The target is the beta-lactamase repressor BlaI from Clostridium.

Target sequence: MEKEYSISESEWEVMKVLWKNPNRTMSFIVEQLEGRGWSYSTIKTLVKRLTDKEFVVADKSQGKNFLYKCAVKEQECKINETKNFLAKVFDNSLSMFVSTLVKESNLSKKEKEELMNIINKMEEDD

Starting binder: SRRRRRLRRIFFKLARVMVDEGAEVYFGDGLDDEELEAEIEFLGEVIADVFTDFAERVLERLQ

Computed backbone of the complex, before any changes:
Amino acid sequence: MEKEYSISESEWEVMKVLWKNPNRTMSFIVEQLEGRGWSYSTIKTLVKRLTDKEFVVADKSQGKNFLYKCAVKEQECKINETKNFLAKVFDNSLSMFVSTLVKESNLSKKEKEELMNIINKMEEDD
Amino acid sequence: SRRRRRLRRIFFKLARVMVDEGAEVYFGDGLDDEELEAEIEFLGEVIADVFTDFAERVLERLQ
């Protein structure tokens, strides 16, 4: 349940391939990740997990082989993962997150003011 | 730019601390130490990128 919102480091590498190269076959994905030393089976599992989580969609309408593409843009994916972390760890309390950030850092007064202004702007957009 | 690098460094340091503190809640206990460290590092990078991008957009608007 909790893992369905998470993208692992390995899954992210698959996503990066498909963001650069949408609508590609499994063979293409495997070829692009050859340098990681992963087996074909491992990459199939990663793609299946991403498809089950709806980060990747598979399309068979263009031929015999499935073509894969990302269903989410990279920036949206990063934002969603950040929101998932905040929701799960800080109960959606951005002020608790920011308070902890300020306490745990050696930021100058100017840097703290800049950070607070930015965080407040982020909350306005919600 | 110099501003972006500074902000990114600040946000990564903070994000890394926060992810490490929340790791048990977020990742559970199914990862070994190397896997956990890799996931903490990765998520810290993701969060830092998000906040840095937002910071630059806000600062651009203030110009």

All structures and binding effects described here come from computation, not measurement.

## Design 1

After E21->A + L43->W + D49->N, the binder is predicted to hold the target far more loosely than the starting design, which remains the current lead. No reliable pose emerges. Alanine removes a negative charge near target E104, but tryptophan may crowd the spot where binder L43 rests on target E81 and F85, and asparagine cannot keep the salt bridge to target K78.

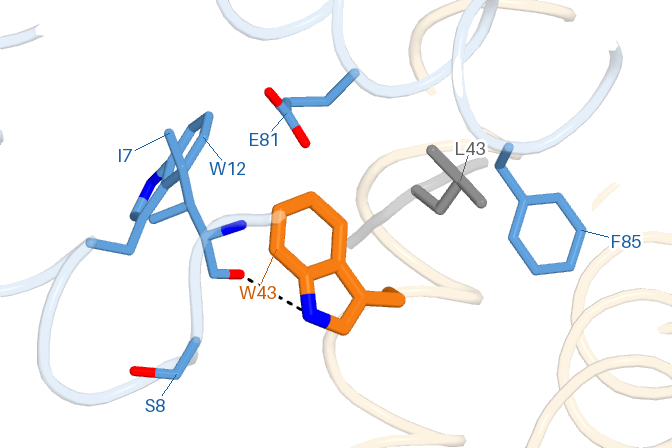
L43->W near target W12, E81 and F85, with the old side chain gray, the new one orange and target residues blue. The close-ups each come from a single predicted structure, whose polar contacts are dashed; the text goes by what most predictions agree on, which may be fewer bonds.

## Design 2

E21->K + F27->D appears to impair binding severely in the prediction, leaving the pose uncertain. Lysine should relieve the repulsion from target E104, and binder F27 has no steady target contact to lose, so the contacts do not explain the result.

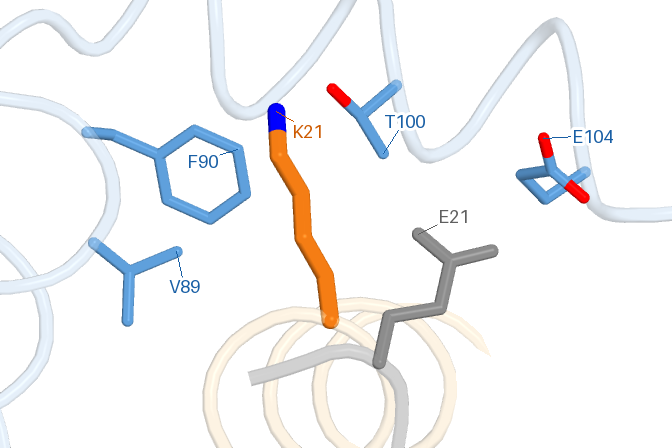
E21->K near target F90, T100 and E104.

## Design 3

For L14->M + L43->R, the computed effect on binding is strongly unfavorable, and the binder cannot be placed reliably. Binder L14 lies against target L101, S105 and L107. Methionine keeps that contact's nonpolar character, whereas arginine brings a bulky, charged group to position 43, where leucine may better suit the ring of target F85.

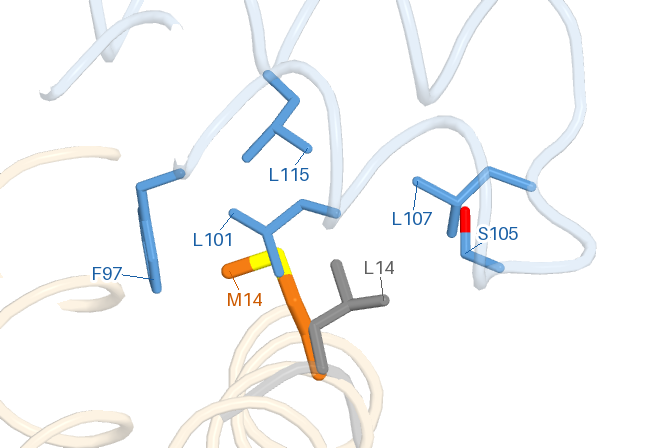
L14->M, overlaid on the earlier pose, near target L101, S105 and L107.

## Design 4

With L14->W + I47->S, the modelled hold is much looser than the current lead's, with no dependable pose. Tryptophan may fit poorly beside target L101 and L107, while serine gives up the hydrocarbon that binder I47 sets against target T82 and F85. Either could be responsible.

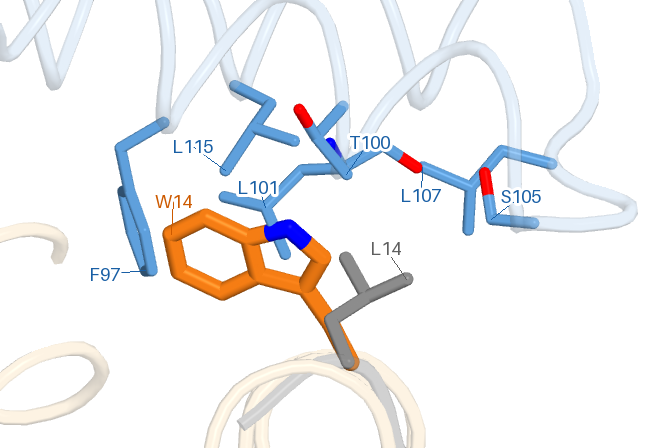
L14->W, overlaid on the earlier pose, near target F97, L101 and L107.

## Design 5

F11->L + F51->Q is predicted to weaken binding, and the pose is unresolved. In the current lead, F11 meets target L115, and F51 meets target F97 and M122. Both rings disappear, and glutamine's amide is probably a poor match for such nonpolar neighbors.

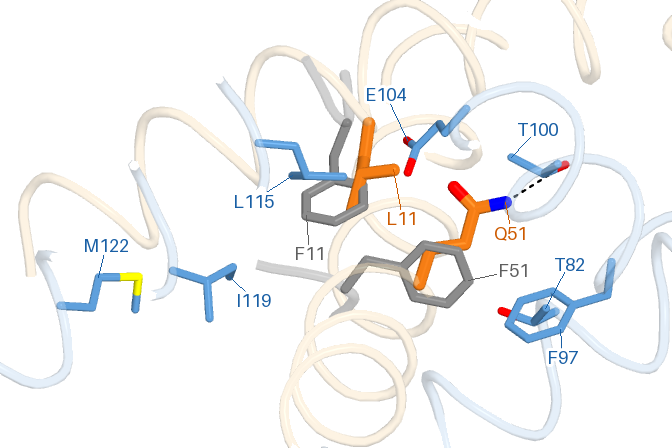
F51->Q and F11->L near target F97, L115 and M122.

## Design 6

The expected effect of V19->L + D49->Q is unfavorable, with no trustworthy pose. Leucine adds bulk where binder V19 touches target F85. Glutamine, like asparagine earlier, removes the charge that pairs with target K78. This suggests the salt bridge is useful, although position 49 never changes alone.

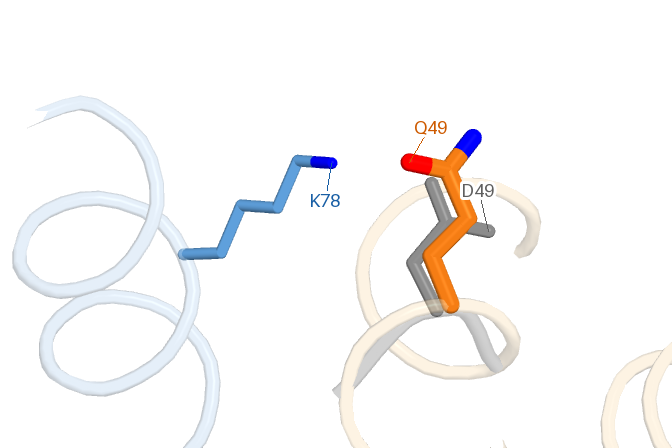
D49->Q, overlaid on the earlier pose, beside target K78.

## Design 7

After V25->K + F42->M, the binder is predicted to grip the target more tightly, and this design becomes the current lead. Binder V25 rested on target K88 and V89; lysine instead donates a hydrogen bond to the K88 backbone. Flexible M42 preserves phenylalanine's contacts with target E9 and W12. Elsewhere, binder M18 gains target F85 and binder I10 loses target E111. The new hydrogen bond may help, but neither mutation is isolated.

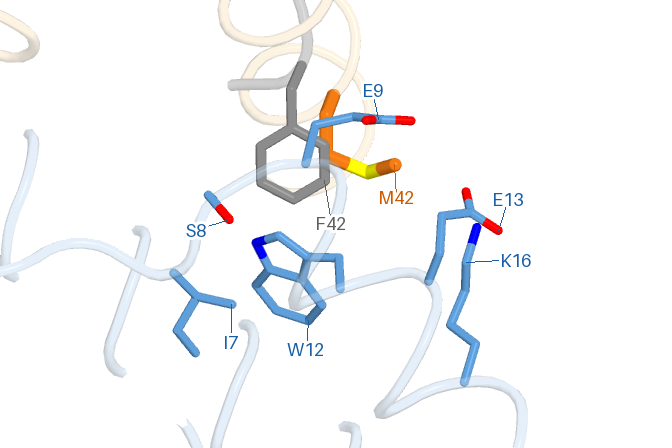
F42->M near target S8, E9 and W12.

## Design 8

M18->G + K25->R appears to impair binding in the model. Binder M18 nestles among target F85, F90 and F97, which glycine only grazes. Arginine keeps the hydrogen bond to the target K88 backbone, adding contact with target V89 and a salt bridge to target D91. Emptying the aromatic pocket, perhaps while loosening the binder's helix, probably outweighs those gains.

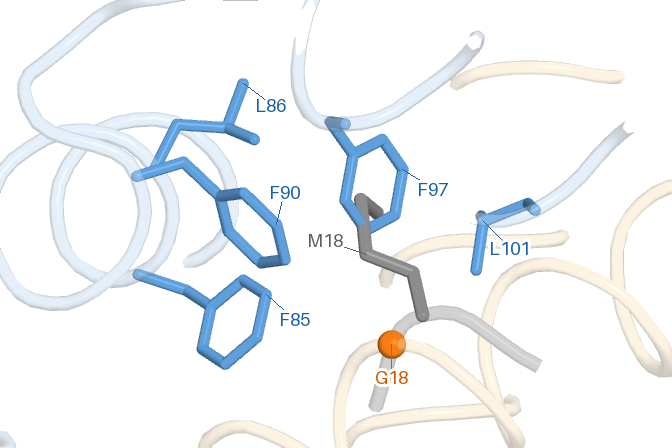
M18->G near target F85, F90 and F97.

## Design 9

For L7->I + K25->F + Y26->M, the predicted effect is strongly unfavorable. Binder I7 makes fuller contact with target I118, F25 leans on target K88, and M26 retains target F85, K88 and V89. However, K25's hydrogen bond to the target K88 backbone and Y26's to target E81 both vanish. Nonpolar contact seems an inadequate substitute here.

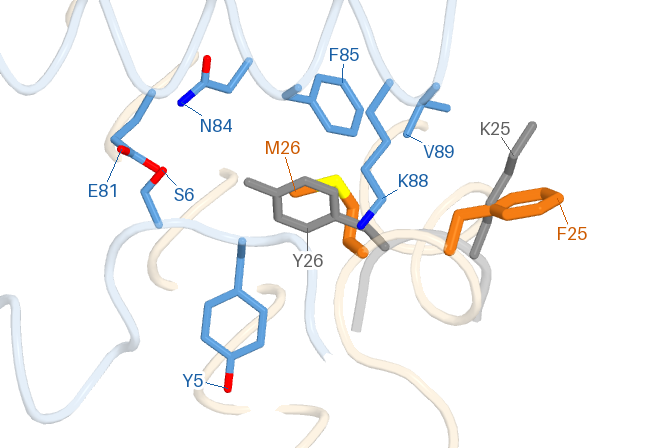
Y26->M and K25->F near target E81, F85, K88 and V89.

## Design 10

With I10->L + E21->Q + E39->D, the computed hold is tighter, making this the current lead. Binder I10 only brushed target E114, whereas leucine settles against target L107, E111 and L115. Glutamine removes the like-charge pairing with target E104 and lightly touches target M96 and T100. The shorter D39 stops packing against target E9 but keeps its backbone hydrogen bond and the contact with target S8. Better packing and less repulsion are both plausible contributors.

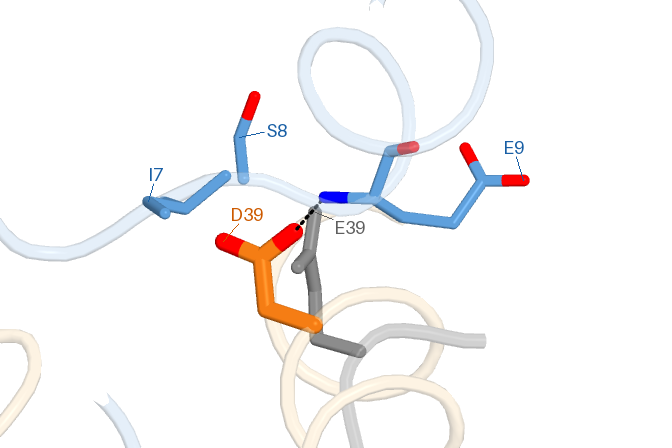
E39->D near target I7, S8 and E9.

## Design 11

L14->M + Y26->S + R61->K is predicted to impair binding greatly, and no clear pose results. Binder Y26 spans target S6, N84, F85, K88 and V89 while hydrogen bonding to target E81, a reach serine cannot match. That looks the likeliest cost, though methionine could disturb packing on target T100 and L101, and lysine could alter the salt bridge to target D125.

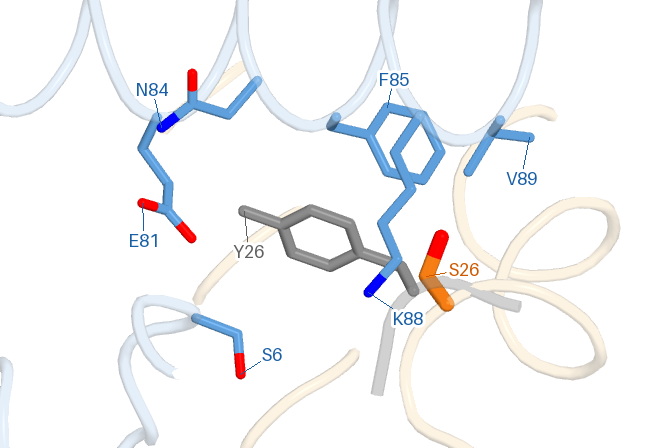
Y26->S, overlaid on the earlier pose, near target E81, F85 and K88.

## Design 12

The modelled effect of L10->D + M18->F is roughly neutral, so the current lead stays. Binder D10 trades leucine's packing for a hydrogen bond to the target N106 backbone. F18 keeps methionine's partners, target F90, F97 and T100, suggesting room for a ring. The pose shifts: binder R3 pairs with target E111, L7 reaches target L107, and F11 moves from target L115 to L101. Gains and losses may cancel.

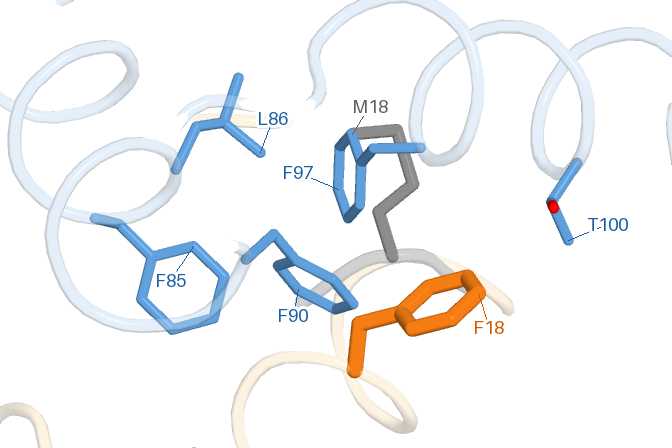
M18->F near target F90, F97 and T100.

## Design 13

After F51->N + F54->T, the binder is expected to hold on far more loosely, and its placement is uncertain. Binder F51 contacts target F97 and M122, while F54 covers target K121 and M122. Both replacements are smaller and more polar. As with glutamine earlier, an amide at position 51 may leave a nonpolar patch poorly covered.

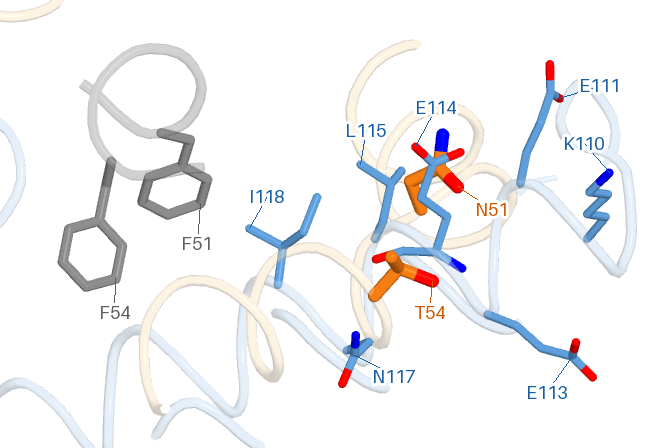
F54->T and F51->N, overlaid on the earlier pose, with target E114, L115 and I118.

## Design 14

L7->P + Y26->H + V50->H appears to damage binding badly in the prediction, which yields no convincing pose. Binder L7 hardly touches the target, but proline could break its helix. Histidine may fall short of tyrosine's reach to target E81, and at position 50 it puts a polar ring where valine fits against target K78, I79 and T82.

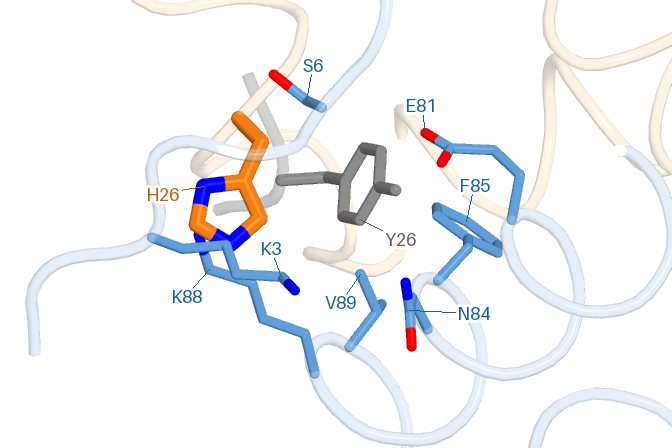
Y26->H, overlaid on the earlier pose, near target E81, F85 and K88.

## Design 15

For L7->A + Q21->E + G22->A, the computed effect is strongly unfavorable, without a settled pose. Glutamate restores the charge that formerly sat near target E104. Binder G22 just skims target F85 and V89, where even a methyl group might intrude. These light contacts, like those of binder L7, do not clearly explain so large a loss.

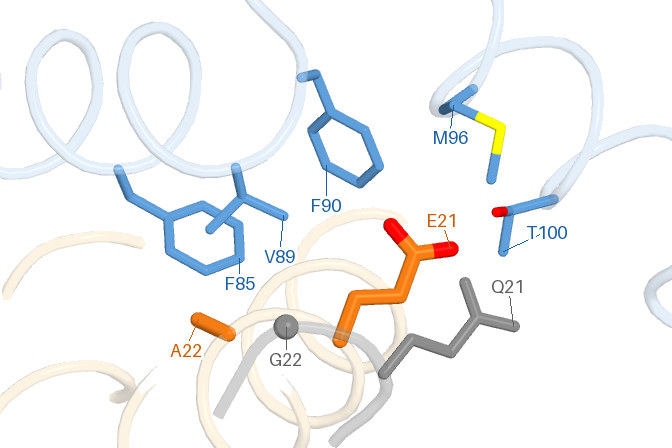
Q21->E and G22->A, overlaid on the earlier pose, near target F85, V89 and T100.

## Design 16

With L10->E + G22->K, the predicted hold is much looser than the current lead's. Binder E10 abandons leucine's packing and only grazes target S105 and N106. K22 presses against target F85 and V89, the pose shifts, and binder K25 loses its hydrogen bond to the target K88 backbone. Since design 12 tolerates an acid at position 10, crowding at position 22 is a reasonable suspect.

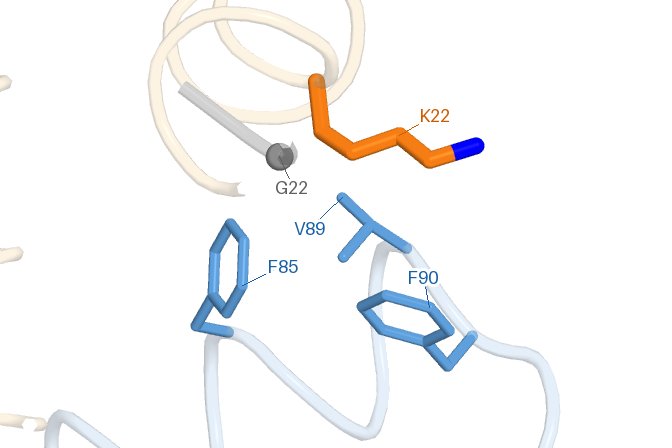
G22->K near target F85, V89 and F90.

## Design 17

V17->A + F54->E is predicted to improve binding, and this design becomes the current lead. Alanine reduces valine's packing on target T100 to a light touch. Binder E54 keeps contact with target M122 but loses K121, forming no salt bridge with it. Meanwhile, binder K13 gains a hydrogen bond to the target N106 backbone, which may contribute; the mutated residues' own contacts do not explain the gain. The tolerance for losing F54 points toward position 51 as the problem in design 13.

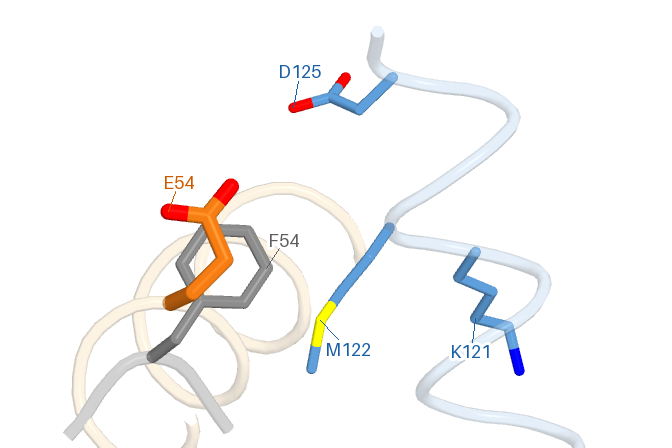
F54->E near target K121, M122 and D125.

## Design 18

The expected effect of M18->V + V46->A is strongly unfavorable. Binder V18 still touches target F85, F90, F97 and T100, but its short, branched side chain may fill the pocket less well than methionine or phenylalanine. At position 46, alanine keeps target K78 and loses W12. Reduced filling at either site could account for the drop.

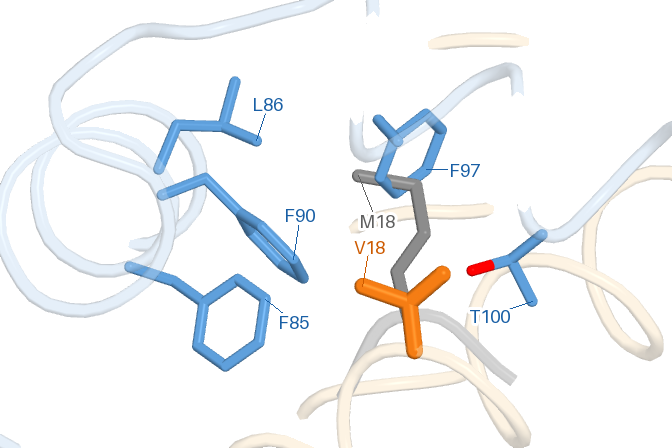
M18->V near target F85, F90, F97 and T100.

## What the predictions favor

Design 17 is the best overall, with a confidently modelled interface and far better predicted binding than the start. It carries I10->L + V17->A + E21->Q + V25->K + E39->D + F42->M + F54->E.

Final binder: SRRRRRLRRLFFKLARAMVDQGAEKYFGDGLDDEELEADIEMLGEVIADVFTDEAERVLERLQ

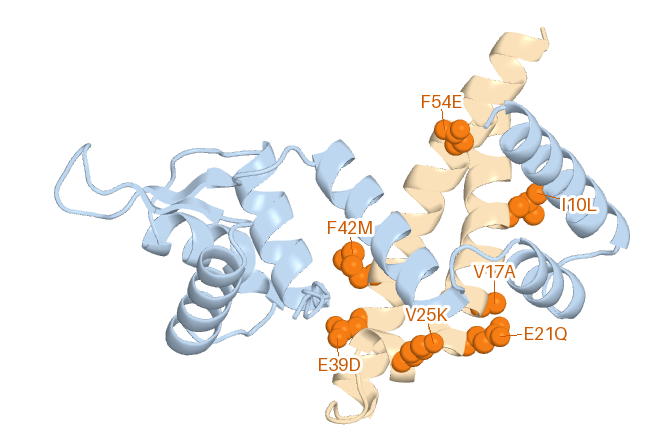
The final complex, with the target pale blue, the binder pale orange and side chains that differ from the start as orange spheres.

The predictions favor two helices presenting well-fitted nonpolar side chains, though grouped mutations make each preference an inference. Binder position 18 suits methionine, or possibly phenylalanine, among target F85, F90 and F97. Binder L14 and F51 also meet target F97, L10 and F11 cover target L115, and L43, V46, I47 and V50 line the surface formed by target W12, K78, T82 and F85.

Around this core, the favored binder residues are Y26, which combines broad packing with a hydrogen bond to target E81; K25, which bonds to the target K88 backbone; and D49, which pairs with target K78. Neutral Q21 hydrogen bonds to target T100 in the final model, and positions 17 and 54 need no large hydrophobic group.

The changes to avoid are shrinking position 18, replacing Y26, placing polar groups at 47, 50 or 51, and adding bulk at 14, 22 or 43. For this target, additional contacts do not necessarily make up for a poorly filled pocket or a lost hydrogen bond.